# A minibinder for an Alteromonadaceae antitoxin protein

The target is the antitoxin Xre/MbcA/ParS-like toxin-binding domain-containing protein from Alteromonadaceae.

Target sequence: MHATGTSPAVLMKAYVMAYEAIGLTPPEAANLLGVSENALTQSLYVGFAENSNEAEIQLALVRMYHLLFALSDGDSRRIAEWLNRFNFHLNAVPLTVCHNLAGIIYVTDYLEDLHSGGGMPFVDIKGHIHAANDDEERTMRR

Starting binder: EKFLRFTEEEIEEYRRMFERMFLAGRSPKFRRVYGSPRSLFRVVFRLLRPYSSPSLLRRVFRRFR

Backbone model:
Amino acid sequence: MHATGTSPAVLMKAYVMAYEAIGLTPPEAANLLGVSENALTQSLYVGFAENSNEAEIQLALVRMYHLLFALSDGDSRRIAEWLNRFNFHLNAVPLTVCHNLAGIIYVTDYLEDLHSGGGMPFVDIKGHIHAANDDEERTMRR
Amino acid sequence: EKFLRFTEEEIEEYRRMFERMFLAGRSPKFRRVYGSPRSLFRVVFRLLRPYSSPSLLRRVFRRFR
């Protein structure tokens, strides 16, 4: 049975969306995948093979970005600010951690724990998601 | 804009990718927050709004309402 994998071409588009939104340059985005900038450009319309090391990193960054997008209610400036401010829980500026797969996963796990735990320290991100959805009318606060 | 334009089929593939990442994924707690199909479609719509024509998005969105 073939797993329902992500299309390499669509994943590449998602990757470009994600790295531009979080403020990586093309050289940084290539370095993150472990490829040259030329290799990134040459793969732009076809992507990298399913289950490749490159695709794994792309999925991780895209997942992190999607979480930030949801938590910030799509506010790209707030995403950039959060990524570029020192975070005491991570003991780092979050974007500086996102230069390899392990770092991306670490930041993503942190974001998932904060969202799930519902602490006041990140109410601005969580509150934006809560306030934006009348169809949901979800009240994740008690 | 040129590379980042999505066709209707690519929007559907993106939506399925998004769902796999969050609904079947590693974080049961996160899945409880975003488990509503409407919530997922709204997020995907907003994510792709800069990269798709308005008429195409309205057409796709209409099919899921």

All structures and binding effects described here are computed predictions, not laboratory measurements.

## R20Q

Binder Arg20, in helix 1, hydrogen-bonds to target Thr6 and the backbone of Gly5. With R20Q, the predicted binding is comparable to that of the starting design, which remains the reference. Glutamine keeps no steady contact, so these bonds to a target loop appear dispensable.

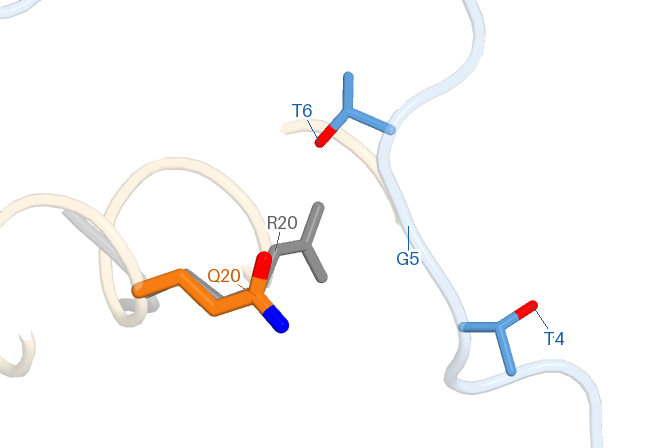
R20Q near target Thr4, Gly5 and Thr6, with the old side chain gray, the new one orange and target residues blue. These views use one predicted model apiece and draw its polar contacts as dashes; the text follows the consensus of the predictions, so the two can differ.

## L4D and S27A

Binder Leu4, in the opening loop, rests against target Lys13, Val16 and Met17, while Ser27, in another loop, grazes target Glu112. The predicted outcome is essentially no change in affinity, and the reference stays. Neither new residue holds a contact. Binder Lys29 gains a salt bridge to target Glu112, which may offset the lost packing.

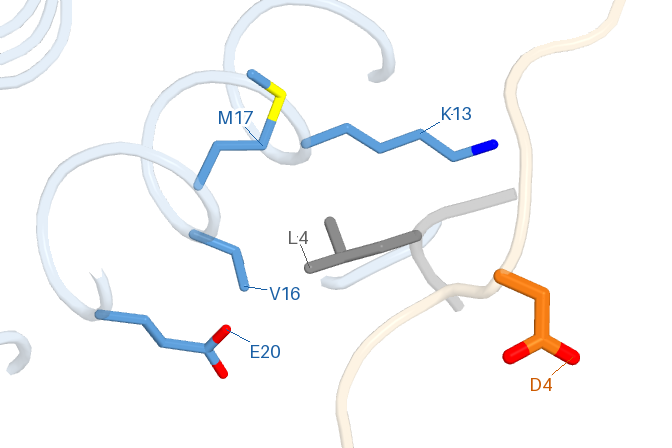
L4D beside target Lys13, Val16, Met17 and Glu20.

## M21R and L48F

Binder Met21, in helix 1, lies against target Leu59, Val62 and Arg63, and Leu48, in helix 3, meets target Met17. The modelled interaction loses much of its strength, and the candidate is dropped. Arg21 keeps target Leu59 and forms a salt bridge with Glu56 but gives up its other partners, while Phe48 loses contact. The ion pair may be a poor substitute for nonpolar packing, though either swap could be responsible.

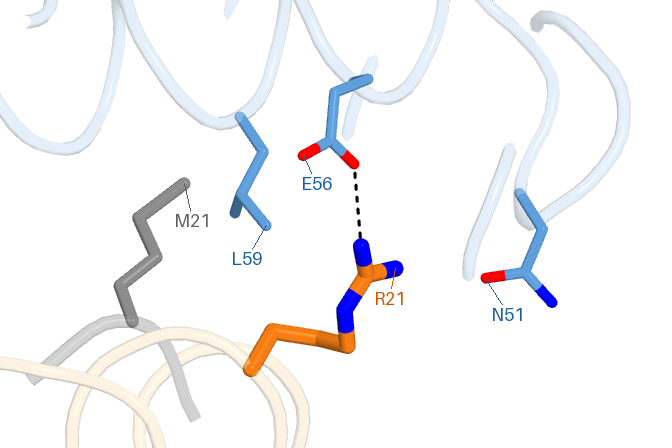
M21R near target Asn51, Glu56 and Leu59, with the old binder laid onto the new pose.

## R32A

Binder Arg32, in helix 2, has no steady partner on the target. Predicted binding is unaffected by R32A, and the reference stands. Alanine makes no contact either, as suits a position outside the interface.

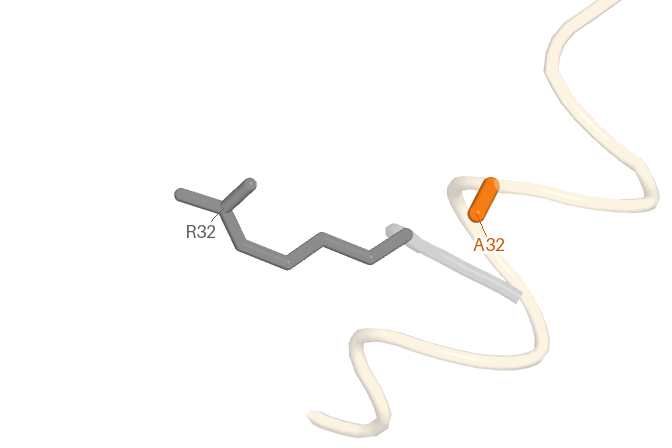
R32A, with no target residue close enough to be drawn.

## M21E and F22L

This candidate changes binder Met21 and its neighbor Phe22, which leans on target His66. Predicted binding is lower, so neither swap is kept. Glu21 touches target Leu59 and makes a backbone hydrogen bond with Arg63 but loses Val62, while Leu22 meets target Arg63 and His66. Binder Arg26 also comes close to the like-charged target Arg63. That repulsion and a carboxylate on a partly nonpolar patch are both plausible costs.

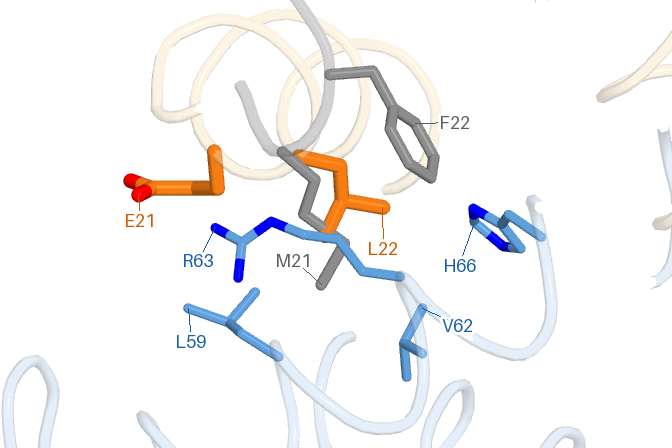
M21E and F22L among target Leu59, Val62, Arg63 and His66, with the old binder laid onto the new pose.

## Y51G

Binder Tyr51, in helix 3, sits against target Met17. The Y51G binder is predicted to be far weaker than the reference and is set aside. Glycine makes no contact, and binder Phe6 also loses target Met17. The ring probably supports a hydrophobic cluster there, and glycine may loosen the helix as well.

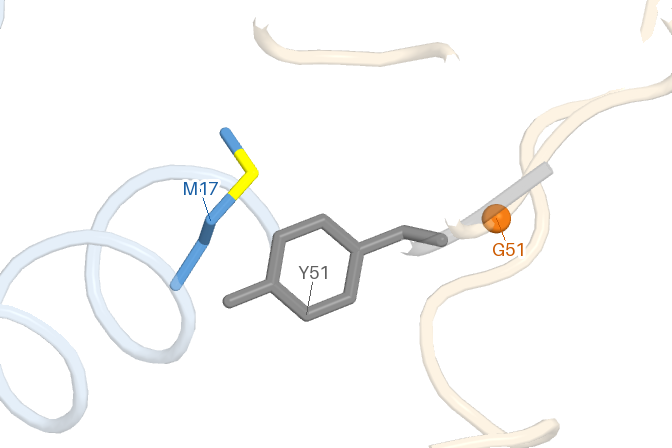
Y51G beside target Met17.

## F6L and Y34L

Both positions lie in binder loops, with Phe6 touching target Lys13 and Met17, and Tyr34 touching target Ala70. The prediction is a gain of affinity, and this candidate becomes the reference. Leu6 retains target Lys13 and Leu34 retains Ala70, while binder Glu13 gains a hydrogen bond to the backbone of target Ser7. Smaller nonpolar side chains may let the binder settle better, but neither swap can be credited alone.

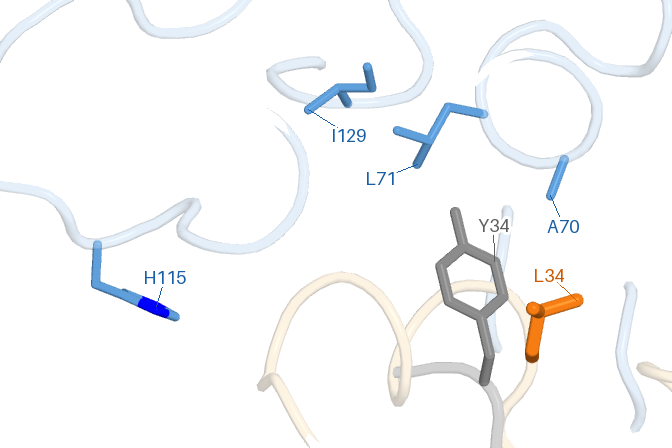
Y34L near target Ala70, Leu71, His115 and Ile129.

## K29R

In the new reference, binder Lys29, in helix 2, contacts target Glu112 and Leu114. The K29R variant roughly keeps the reference's predicted strength and is not adopted. Arginine lies against target Leu71 and Phe122 instead, suggesting that this position has no strongly preferred partner.

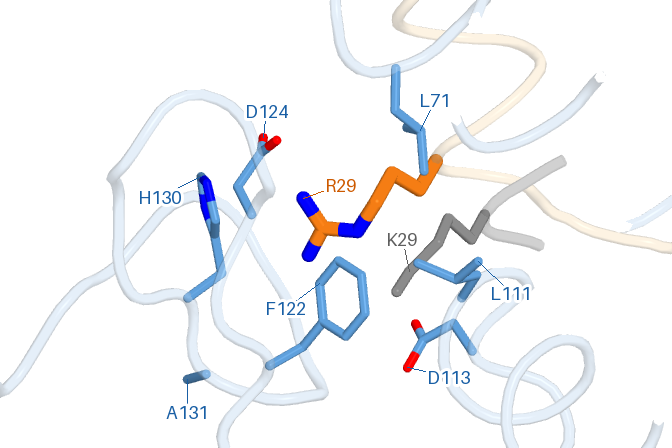
K29R with nearby target residues, including Leu71, Asp113 and Phe122.

## R20N

Binder Arg20 now hydrogen-bonds to the backbone of target Thr4. R20N leaves computed binding about the same, and arginine stays. Like glutamine, the shorter asparagine finds no steady partner, again implying that this loop contact adds little.

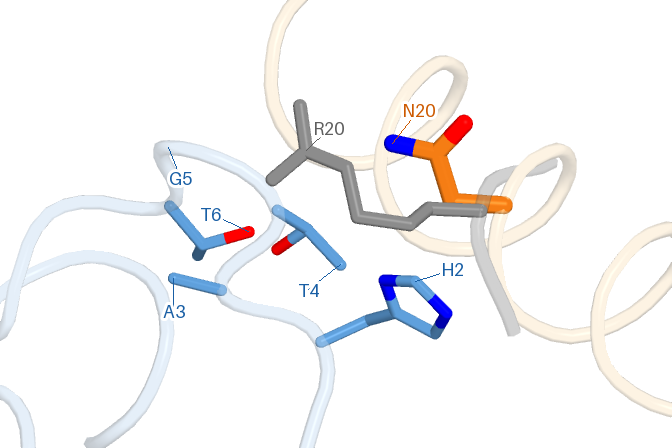
R20N beside the target segment from His2 to Thr6.

## Y14S

Binder Tyr14, in helix 1, spans target Val10, Ala14, Met17 and His66, and hydrogen-bonds to the histidine. For Y14S, expected binding is lower, and the swap is discarded. Serine only brushes target Val10. It retains a hydroxyl but seems to lack the reach and surface needed to bridge the target's helices.

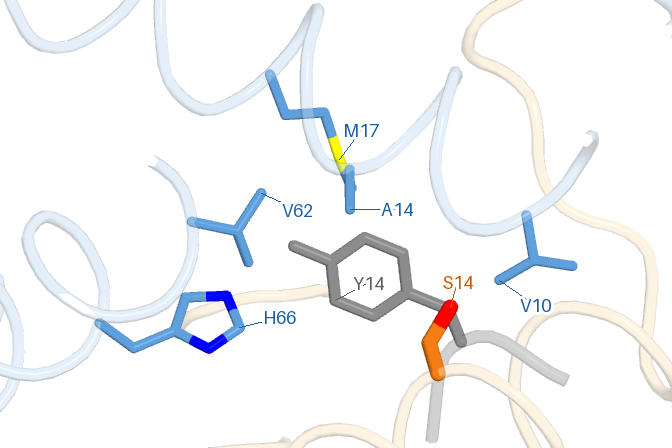
Y14S among target Val10, Ala14, Met17, Val62 and His66.

## F18M

Binder Phe18, a helical turn further on, presses against target His66. The F18M binder is predicted to be stronger and becomes the reference. Methionine keeps that contact, while binder Met17 gains target Leu11 and binder Leu6 reaches target Met17, although some packing is lost elsewhere. A flexible chain may let its neighbors fit better than a rigid ring does.

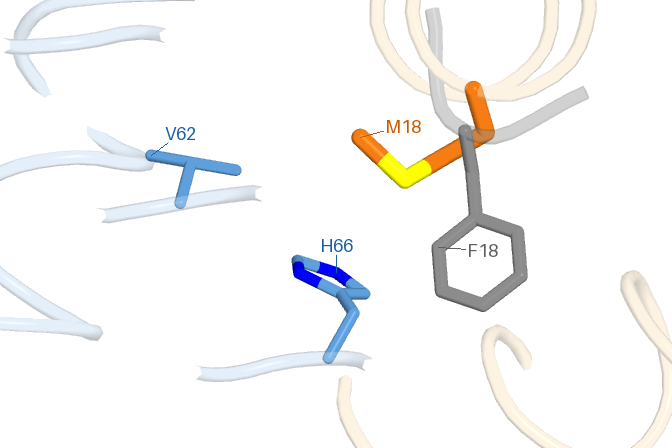
F18M beside target Val62 and His66.

## E13A and K29R

Binder Glu13, in helix 1, touches target Val10, while Lys29 now meets target Glu112 and forms a salt bridge with Asp113. No appreciable change in affinity is predicted, and the reference holds. Ala13 still touches target Val10, and Arg29 keeps the salt bridge and meets target Ser116. The useful parts of both contacts appear to survive.

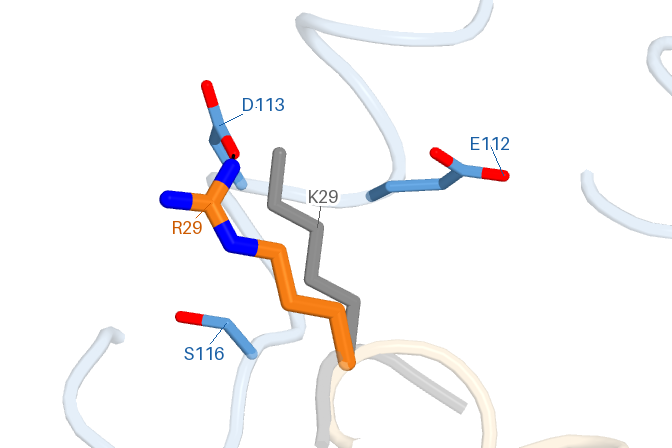
K29R near target Glu112, Asp113 and Ser116.

## L6F and F22P

Binder Leu6 contacts target Met17, and Phe22 covers target Arg63 and His66. The modelled interaction weakens sharply, and both swaps are dropped. The restored Phe6 meets target Lys13, whereas Pro22 scarcely reaches target Arg63, and binder Met21 loses its backbone hydrogen bond to that arginine. Proline removes the ring and may distort helix 1, making it the likelier cause, though it is not tested alone.

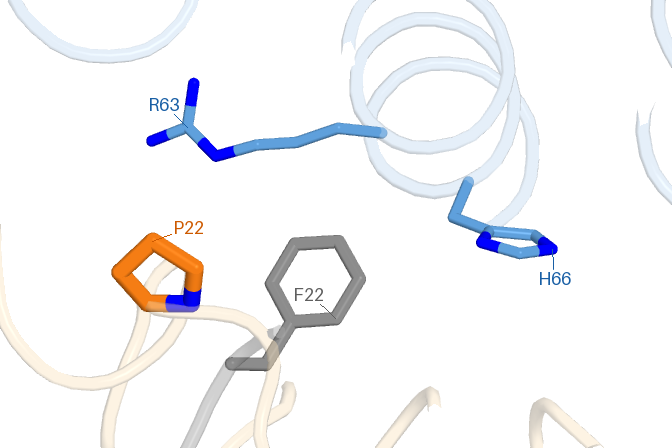
F22P beside target Arg63 and His66.

## R20K and F22Y

Binder Arg20 here hydrogen-bonds to target Gly5 and Thr6, and Phe22 rests on target Arg63 and His66. Overall, predicted binding is poorer, and the reference is retained. Lys20 only skims target Gly5, and Tyr22 has no steady contact. Since position 20 tolerates other swaps, suspicion falls on the added hydroxyl at 22, which may not fit where the plain ring does.

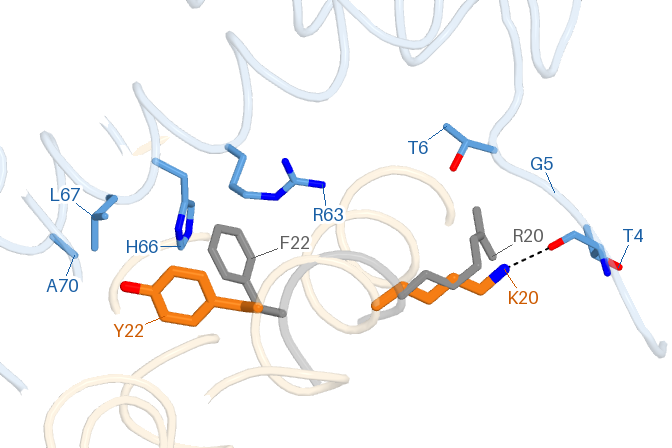
R20K and F22Y with nearby target residues, including Gly5, Thr6, Arg63 and His66.

## Y14H and M18Y

Binder Tyr14 and Met18 both touch target His66, with the tyrosine also hydrogen-bonding to it and covering target Val10 and Ala14. For this pair, computed binding is much lower, and neither is carried forward. His14 contacts target Val10, Lys13 and Ala14 but loses His66, while Tyr18 meets target Val62 and His66. A shorter ring at 14 and renewed bulk at 18 could both hurt, consistent with the earlier single swaps.

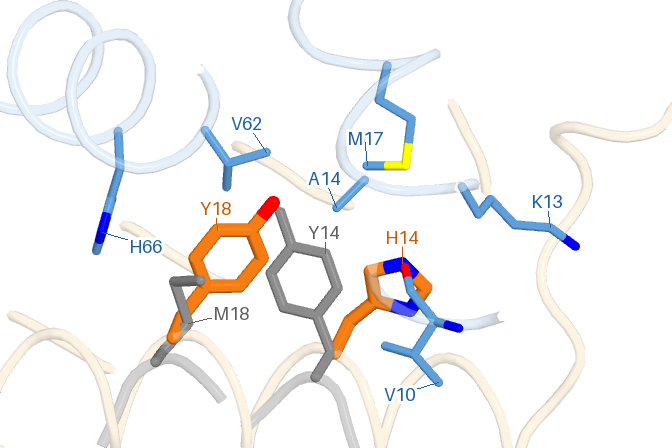
Y14H and M18Y among target Val10, Lys13, Ala14, Met17, Val62 and His66.

## M21I and V33Y

Binder Met21 touches target Leu59, Val62 and Arg63, and Val33, in helix 2, touches target His115. The binder with both swaps is predicted to be weaker, so the reference stays. Ile21 loses target Val62 and the backbone hydrogen bond with Arg63, and Tyr33 makes no steady contact. Branched isoleucine may lack methionine's reach, but its effect cannot be separated from the tyrosine's.

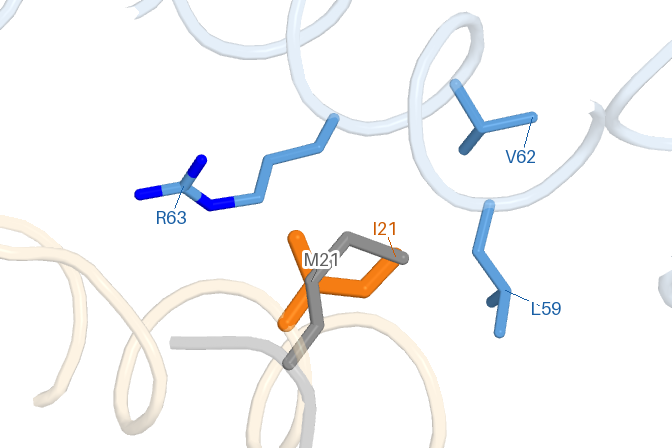
M21I beside target Leu59, Val62 and Arg63.

## L48F

Binder Leu48, which contacts target Met17, is now swapped alone. The predicted outcome is a large loss of affinity, and leucine stays. Phe48 still touches target Met17, but binder Leu6 loses that residue and binder Phe3 loses its backbone hydrogen bond to target Lys13. The ring probably disturbs the surrounding packing, and it may also account for much of the loss seen alongside M21R.

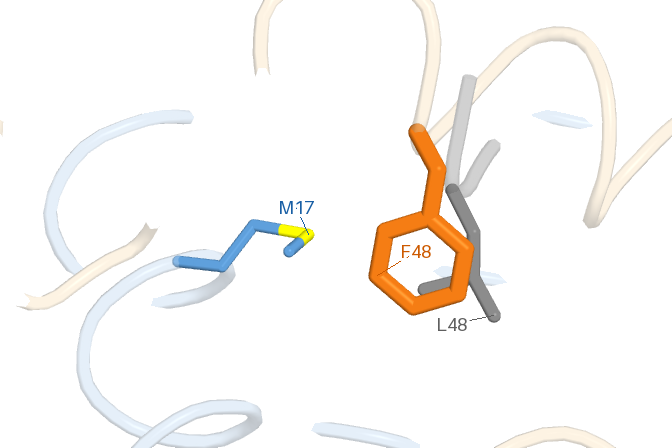
L48F beside target Met17.

## The final design

The best design carries F6L, Y34L and F18M. It is predicted to bind far better than the starting binder, with a confidently modelled interface.

Final binder: EKFLRLTEEEIEEYRRMMERMFLAGRSPKFRRVLGSPRSLFRVVFRLLRPYSSPSLLRRVFRRFR

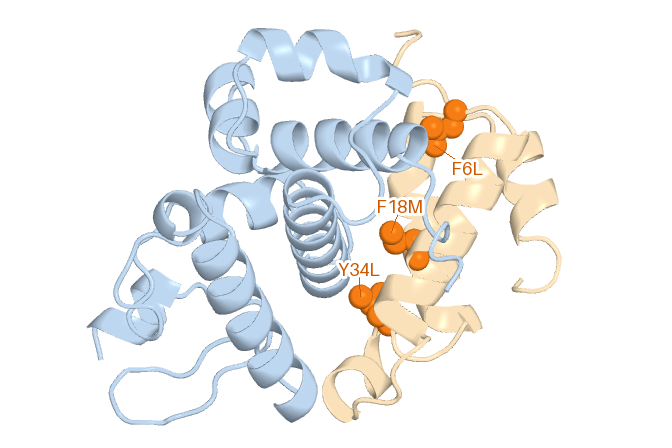
The final complex, with the target pale blue, the binder pale orange and side chains that differ from the start shown as orange spheres.

## What this target wants

The predictions favor closely fitted, largely nonpolar packing around target Met17 and His66. Single swaps support tyrosine at binder position 14 to reach His66, flexible methionine at 18, leucine at 48 and a substantial side chain such as tyrosine at 51. Paired swaps suggest, less firmly, leucines at 6 and 34, methionine at 21 against target Leu59, Val62 and Arg63, and phenylalanine at 22.

Binder Phe3 and Leu47 add packing, and binder Glu10 and Arg46 form salt bridges with target Lys13 and Asp73 respectively, though none is varied here. Binder positions 4, 13, 20, 27, 29 and 32 tolerate the swaps tried, apart from the unresolved case of R20K.

The predictions argue against tiny residues at binder positions 14 and 51 and aromatic rings at 18 and 48. Charge at 21 and proline or tyrosine at 22 also look unfavorable, although each appears only alongside another swap.